Student: The target is a chagasin family peptidase inhibitor I42 from Actinomycetes: MKTSKFGAVRLAAAPVLTAATAAATAQATASAATQVVLTNLDGGRTVVAAAGGDVEVRLTAYREQGLNWSWSIPQASTPEVLKRTAGTAEPSGGARAVFHVQHPGTGKITATRHCRPNPGKACLDVVAPWKVTVDVK

The starting binder is a nanobody, numbered sequentially rather than by an antibody scheme: QVQLQESGGGLVQPGGSLRLSCAASGSVFSGLEFGWYRQPPGKQREWVATIFRDGDTLYADSVKGRFAISRDNAKNTVYLQMNDLKPEDTAVYYCNANRGIGSSWGQGTQVTVSS

The predicted pose of the binder on its target:
């Protein structure tokens, strides 16, 4: 007797295999349609996404020259093209957001990074932008 | 590691113009984002403008319509064209190169706007 104890979690592992027929078809189609993932290194890029899918942004806090850099929660400037459906600041200083891709057009996702001082170090009060352009087809 | 060297600063009257240059060496220029920052006397460094690797630009509200950032990949150089300069634009101006996981700074060039 199997209970779906992992009902809410993503199943990293492939299903067991099933071999089961009906369930596989529905889940495969939903899974295949959906996700663009962007990180710190995608800044300044243009990416293509399909309407009906999602774009996830995962920004990782980092250290530079003894200073910690943390992120604002990513935002979109054109809600008719990209609508934020989730956003969180992580305790580490990272940030994540998910945007639903609504309509063809051009969207921009932006965030900023901030210095956080360490003991004995002063922050330079420097805020640096991060941006990706999303071309929705 | 990229190395950055600013030039083009100087003394200028209010309403005047200057063009700052930032020469970059040591890394692939086209893969970097560049920014200009400034540090006014007695204040902390503040962001001025960014040019992304795709050529898109952003500006601080205080300089929109007066300043223009650009890049020339053939010369490995970033520029800041500053028009309609005001006394509050007086600062040391710094070039910054960024990959989203760290950055490099130039040594700065002084801009003084005074009658």
């Amino acid at each position: 007797m199997k209970t779906s104890k992992f009902g809410a979690v993503r199943l990293a592992a492939a299903p067991v295999l099933t071999a089961a027929t009906a369930a596989a078809t529905a889940q495969a189609t939903a899974s295949a349609a959906t996700q663009v993932v962007l990180t710190n290194l995608d800044g300044g890029r243009t990416v293509v996404a399909a309407a009906g899918g999602d774009v996830e942004v995962r920004l990782t806090a980092y250290r530079e020259q003894g200073l910690n850099w943390s992120w604002s929660i990513p935002q979109a400037s054109t809600p008719e093209v990209l609508k934020r459906t989730a956003g969180t600041a992580e305790p580490s200083g990272g940030a994540r957001a998910v945007f639903h891709v609504q309509h063809p057009g051009t969207g921009k996702i932006t965030a900023t990074r901030h210095c956080r001082p360490n003991p004995g170090k002063a922050c330079l009060d420097v805020v640096a932008p991060w941006k990706v352009t999303v071309d929705v087809k | 590691q990229v190395q950055l060297q600013e030039s083009g600063g100087g003394l200028v009257q209010p309403g005047g113009s200057l063009r700052l240059s930032c020469a970059a060496s040591g890394s692939v220029f086209s893969g970097l984002e560049f920014g200009w920052y400034r540090q006014p006397p007695g204040k902390q460094r503040e962001w001025v403008a960014t040019i992304f690797r795709d050529g898109d630009t952003l500006y601080a509200d205080s300089v929109k319509g007066r300043f223009a950032i650009s890049r020339d990949n053939a010369k490995n150089t970033v520029y800041l064209q500053m028009n309609d300069l005001k006394p509050e634009d007086t600062a040391v101006y710094y070039c910054n190169a960024n990959r989203g996981i760290g950055s490099s700074w130039g040594q700065g060039t002084q801009v003084t706007v005074s009658s």

How does it sit?

Tutor: Every structure and outcome here is a computed prediction, not a lab measurement. In the binder's CDR2, Phe52 lies against target Gly44, Pro129, Trp130 and Lys131, and Arg53 against target Gly44 and Arg45. Binder Asp54 and Asp56 pair with target lysines, while binder Trp47, Thr50 and Leu58 gather around target Pro129. CDR3 reaches target Asn40, Leu41, Glu64 and Arg113.

Student: Estimate whether Asp56Trp in the binder improves, impairs or maintains binding.

Tutor: It likely impairs predicted binding greatly. Asp56 forms salt bridges with target Lys108 and Lys131, which a bulky, neutral indole cannot do, and the mutant has no reliable placement. The starting design remains the template, meaning the best so far, on which each mutant is built and against which it is judged.

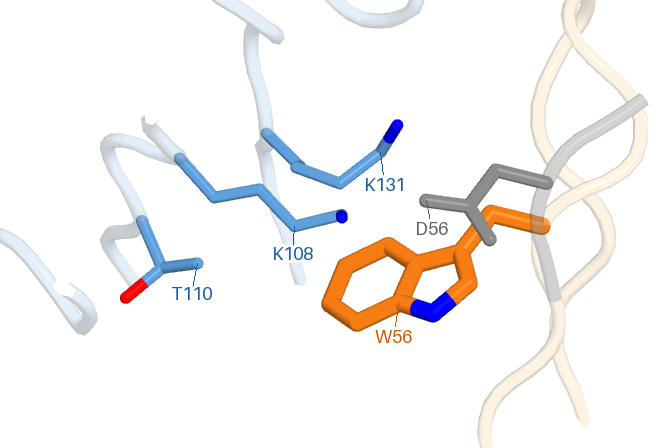
Asp56Trp near target Lys108, Thr110 and Lys131, with the old side chain gray, the new one orange and target residues blue. Here and below, any dashes link polar atoms that lie close in one sampled model; the text counts only contacts that most of the models share.

Student: Briefly: Asp54His and binding?

Tutor: Impairs it, in the prediction. Histidine rests against target Arg45 but gives up the salt bridge to target Lys131. Binder Phe52 also loses touch with target Pro129 and Lys131.

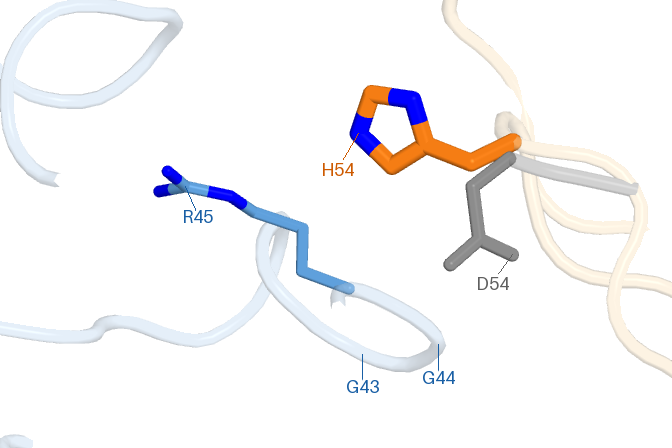
Asp54His near target Gly43, Gly44 and Arg45, with the old binder laid onto the new pose.

Student: Tell me whether Arg53Lys+Ile101Val affects binding.

Tutor: It seems to: predicted binding weakens. Lys53 hydrogen-bonds to the target's Gly43 backbone but lacks arginine's packing against target Gly44 and Arg45. Val101 still meets target Asn40 and Leu41, though either substitution could be responsible.

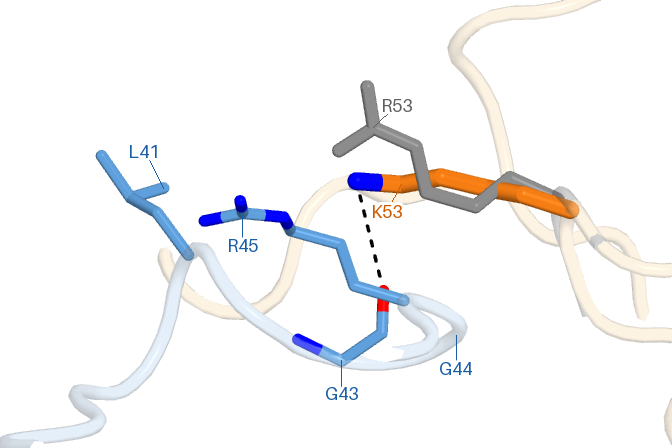
Arg53Lys near target Leu41, Gly43, Gly44 and Arg45.

Student: What's the verdict on Phe52Trp?

Tutor: Favorable: stronger predicted binding, so Trp52 enters the template. It touches the same target residues, Gly44, Pro129, Trp130 and Lys131, and its larger ring probably covers them more fully. Binder Glu33 also gains a salt bridge to target Arg113.

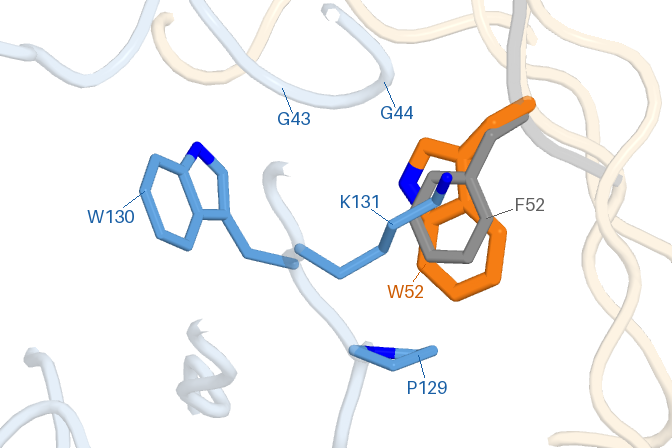
Phe52Trp near target Gly44, Pro129, Trp130 and Lys131.

Student: Does Arg53Lys+Leu58Phe weaken binding?

Tutor: Yes, sharply, as modelled. Lys53 keeps the template's hydrogen bonds to the target backbone at Leu41 and Gly43 but leaves target Arg45. Phe58 stays on target Pro129 while binder Trp47 and Thr50 come off it, perhaps crowded out. The substitutions' effects cannot be separated.

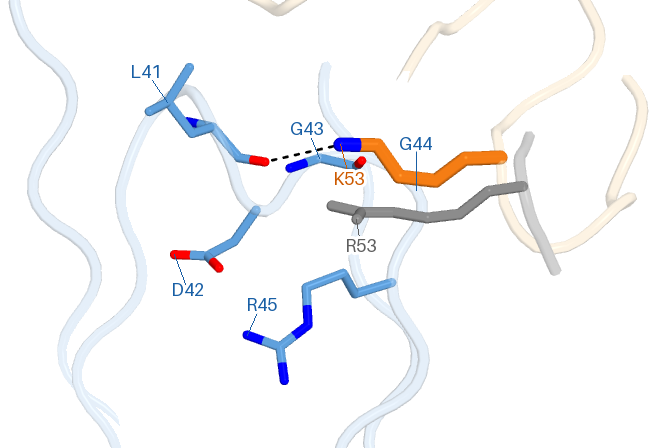
Arg53Lys beside target Leu41 through Arg45.

Student: Estimate what Asp54Asn does to binding.

Tutor: It is predicted to impair it. Asparagine hydrogen-bonds to the target's Gly44 backbone but cannot form the salt bridge to target Lys131, and binder Asp56 loses its bridge to target Lys108. In this setting, the new bond apparently does not repay those losses.

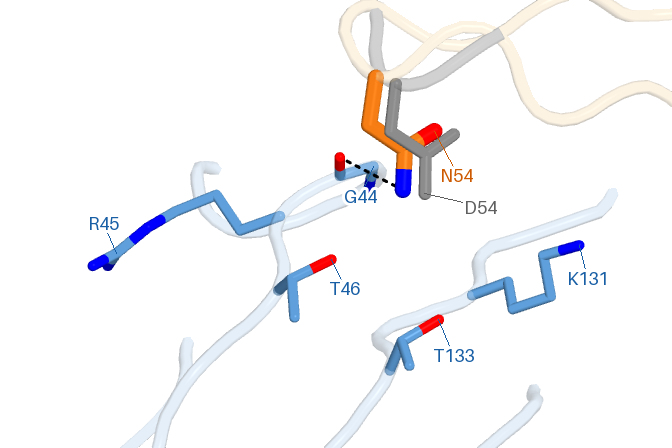
Asp54Asn near target Gly44, Thr46 and Lys131.

Student: Briefly: Glu33Tyr+Thr50Ile?

Tutor: Impairs expected binding severely. In the template, Glu33 pairs with target Arg113 and Thr50 touches target Pro129. The substitutions remove a charge and add bulk, but the mutant's placement is too uncertain to show which matters.

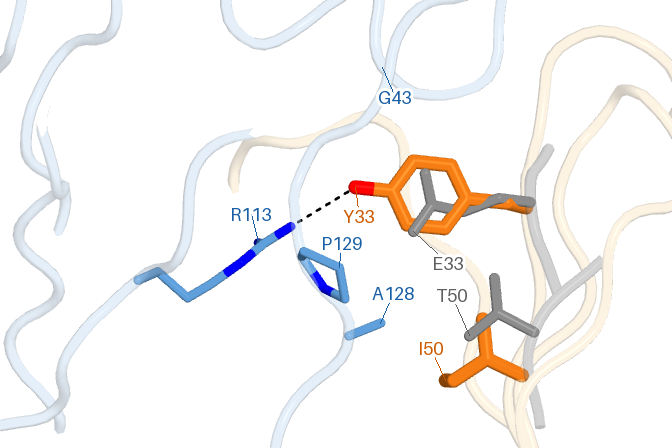
Glu33Tyr+Thr50Ile near target Gly43, Arg113, Ala128 and Pro129.

Student: Tell me whether Trp52Ala affects binding.

Tutor: It seems to: computed binding weakens greatly. Alanine reaches only target Gly44, leaving target Pro129, Trp130 and Lys131 without the ring. Since tryptophan beats phenylalanine too, this patch appears to reward a broad side chain.

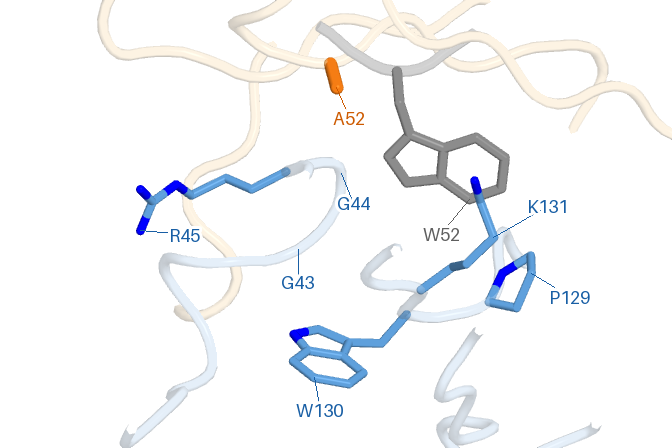
Trp52Ala near target Gly44, Pro129, Trp130 and Lys131.

Student: What's the verdict on Arg53Ser?

Tutor: Unfavorable: far weaker predicted binding. Serine bonds to the target's Gly44 backbone, whereas arginine bonds to the backbone of target Leu41 and Gly43 and lies along target Gly44 and Arg45. That reach seems worth having even near another positive charge.

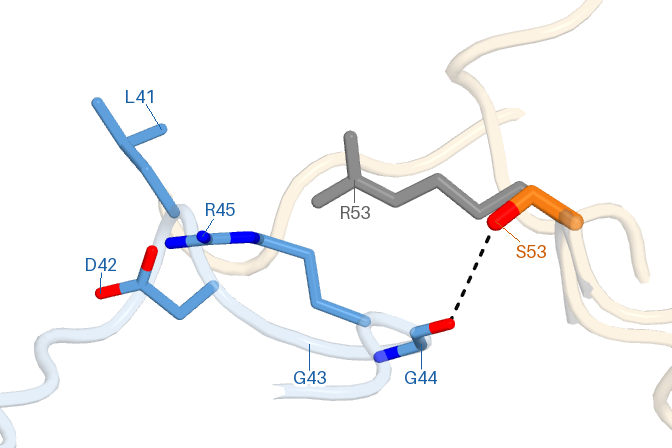
Arg53Ser beside target Leu41 through Arg45.

Student: Does Gly100His+Ser103Ala weaken binding?

Tutor: Yes, the predicted loss is large. Gly100's backbone bond to target Asn40 disappears, as does Ser103's bonding to target Glu64. His100 finds no stable partner, and Ala103 only grazes target Gln65. The binder shifts, and its Glu33 parts from target Arg113.

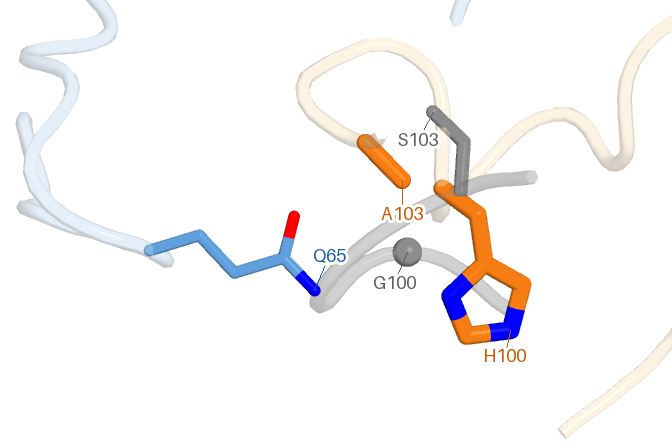
Gly100His+Ser103Ala with target Gln65, the old binder laid onto the new pose.

Student: Estimate the effect of Glu33Phe+Ile101Phe.

Tutor: It likely impairs binding badly, by the prediction. Phe33 cannot keep the salt bridge to target Arg113, and Phe101 replaces a side chain resting on target Asn40 and Leu41. No dependable arrangement emerges, so contacts cannot apportion the loss.

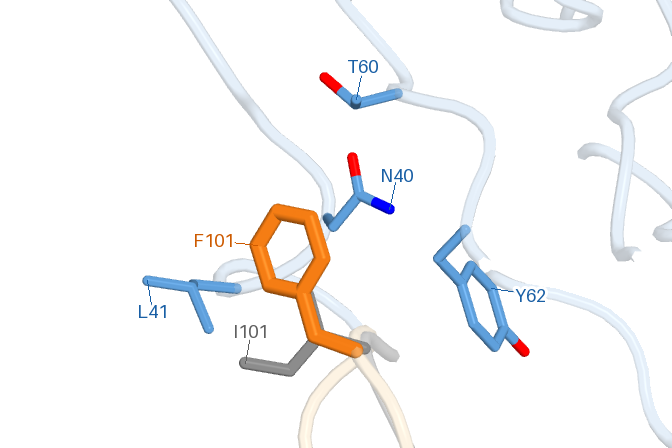
Ile101Phe near target Asn40, Leu41, Thr60 and Tyr62.

Student: Briefly: Asp54Val and binding?

Tutor: Impairs it heavily, as computed. Valine loses the bridge to target Lys131 and merely brushes target Gly44, with no polar group to offer instead. Neighboring binder Arg53 also loses its hold on target Gly43, Gly44 and Arg45.

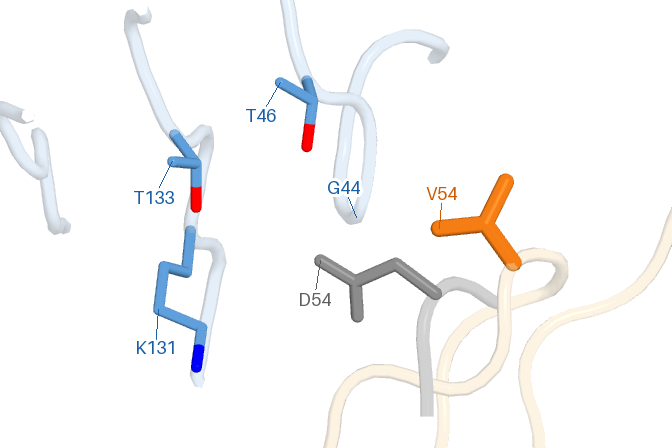
Asp54Val near target Gly44, Thr46 and Lys131.

Student: Tell me whether Ile101Tyr affects binding.

Tutor: It doesn't appear to in the prediction. Tyrosine lies against target Asn40 and Leu41 just as isoleucine does, suggesting there is room for a ring. The template keeps Ile101.

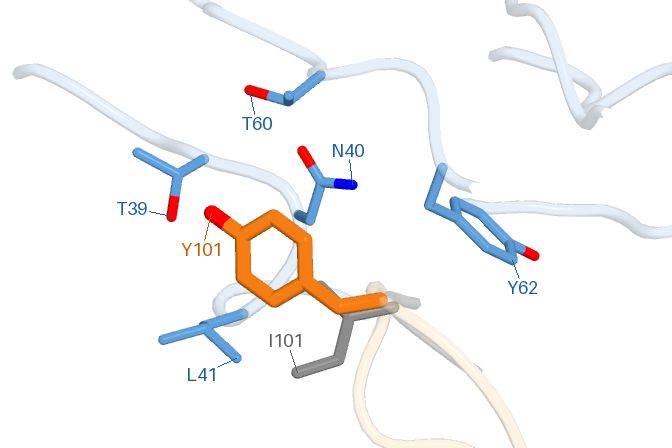
Ile101Tyr near target Asn40, Leu41, Thr60 and Tyr62.

Student: What's the verdict on Gly100Arg+Ser103Arg?

Tutor: Unfavorable: much weaker modelled binding. Small residues that hydrogen-bond to target Asn40 and Glu64 become long, charged ones. They may not fit so near the target, but without a trustworthy pose that remains a guess.

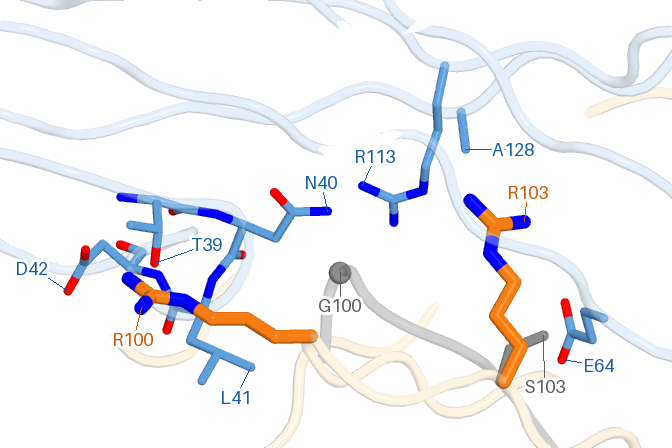
Gly100Arg+Ser103Arg laid onto the earlier design's pose, near target Asn40, Glu64 and Arg113.

Student: Does Arg53Tyr weaken binding?

Tutor: Yes, it is expected to, by a lot. Tyrosine makes no lasting target contact, forfeiting arginine's bonds to the backbone of target Leu41 and Gly43. Bulk alone seems no substitute for a flexible hydrogen-bond donor.

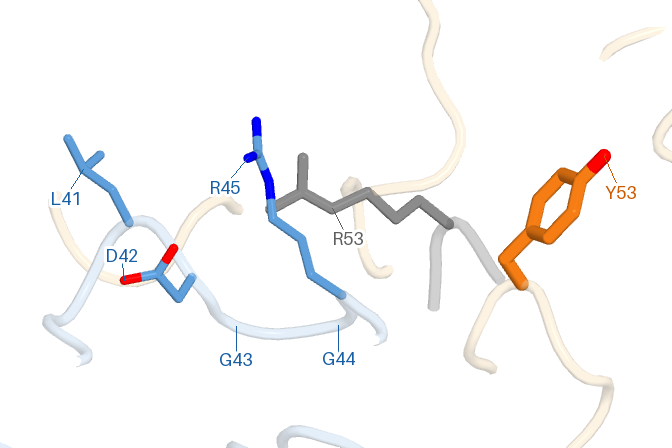
Arg53Tyr beside target Leu41 through Arg45.

Student: Estimate the effect of Glu33Asn+Asp54Asn+Ile101Phe.

Tutor: It likely improves predicted binding, and all three enter the template. Salt bridges to target Arg113 and Lys131 give way to hydrogen bonds: Asn33 to the target's Gly43 backbone, and Asn54 to its Gly44 backbone and Thr46. Phe101 touches target Tyr62 as well as Asn40 and Leu41. Asp54Asn alone is unfavorable, so context seems to matter, and no single substitution earns the credit.

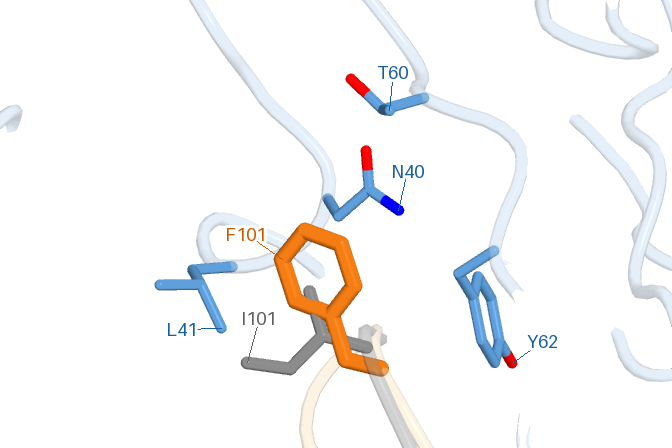
Ile101Phe near target Asn40, Leu41, Thr60 and Tyr62.

Student: Briefly: Asn98Asp and binding?

Tutor: Improves it, as modelled, and Asp98 joins the template. A hydrogen bond to target Arg113 becomes a salt bridge with little change in shape. This plausibly gives that arginine the acidic partner it lacks once binder Glu33 is gone.

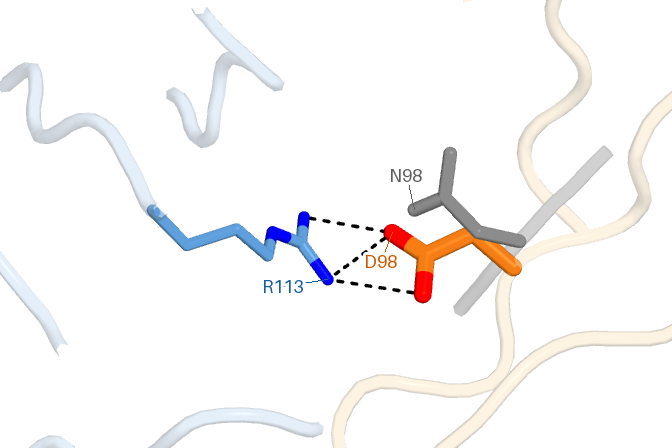
Asn98Asp beside target Arg113.

Student: Tell me whether Asp56Glu+Leu58Asp affects binding.

Tutor: It seems to: predicted binding improves, and both are kept. The longer Glu56 regains the bridge to target Lys108 while still bonding to target Lys131 and Thr133. Asp58 trades contact with target Pro129 for a bridge to target Lys131. Both acids appear to suit this positive patch, though their shares are unknown.

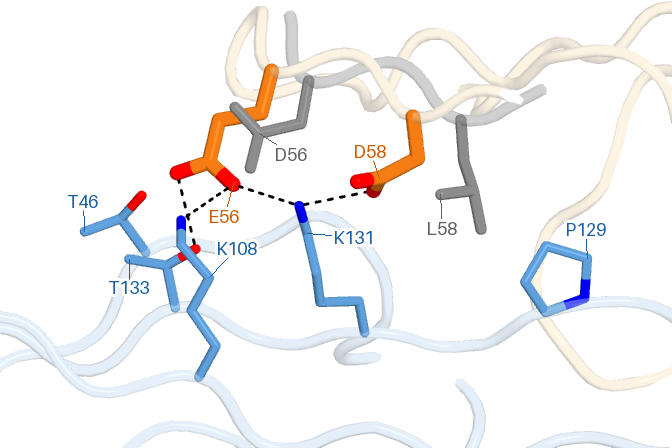
Asp56Glu+Leu58Asp near target Lys108, Pro129, Lys131 and Thr133.

Student: Which design comes out best overall?

Tutor: The one carrying Glu33Asn+Phe52Trp+Asp54Asn+Asp56Glu+Leu58Asp+Asn98Asp+Ile101Phe. Its interface is modelled confidently, and it is predicted to bind far better than the start. Its sequence is: QVQLQESGGGLVQPGGSLRLSCAASGSVFSGLNFGWYRQPPGKQREWVATIWRNGETDYADSVKGRFAISRDNAKNTVYLQMNDLKPEDTAVYYCNADRGFGSSWGQGTQVTVSS

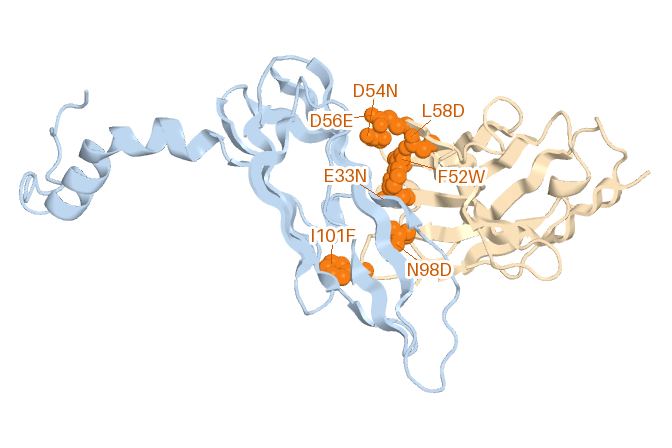
The whole final complex, target pale blue and binder pale orange, with side chains that differ from the start as orange spheres.

Student: What does this target want from a binder?

Tutor: The predictions favor a broad aromatic at binder position 52, covering target Gly44 and Pro129 through Lys131, and arginine at 53, bonding to the backbone of target Leu41 and Gly43. They favor acids at binder 56 and 58 for the patch at target Lys108 and Lys131, and at 98 for target Arg113. Asparagines at binder 33 and 54, bonding to the target's glycine loop, are favored as a set with phenylalanine at 101, over target Asn40 and Leu41.

They disfavor shrinking binder 52, replacing Arg53, putting tryptophan at 56 or valine at 54, and removing the charge at 54 on its own. Binder Gly100 and Ser103 look best left alone, although they are only ever changed together.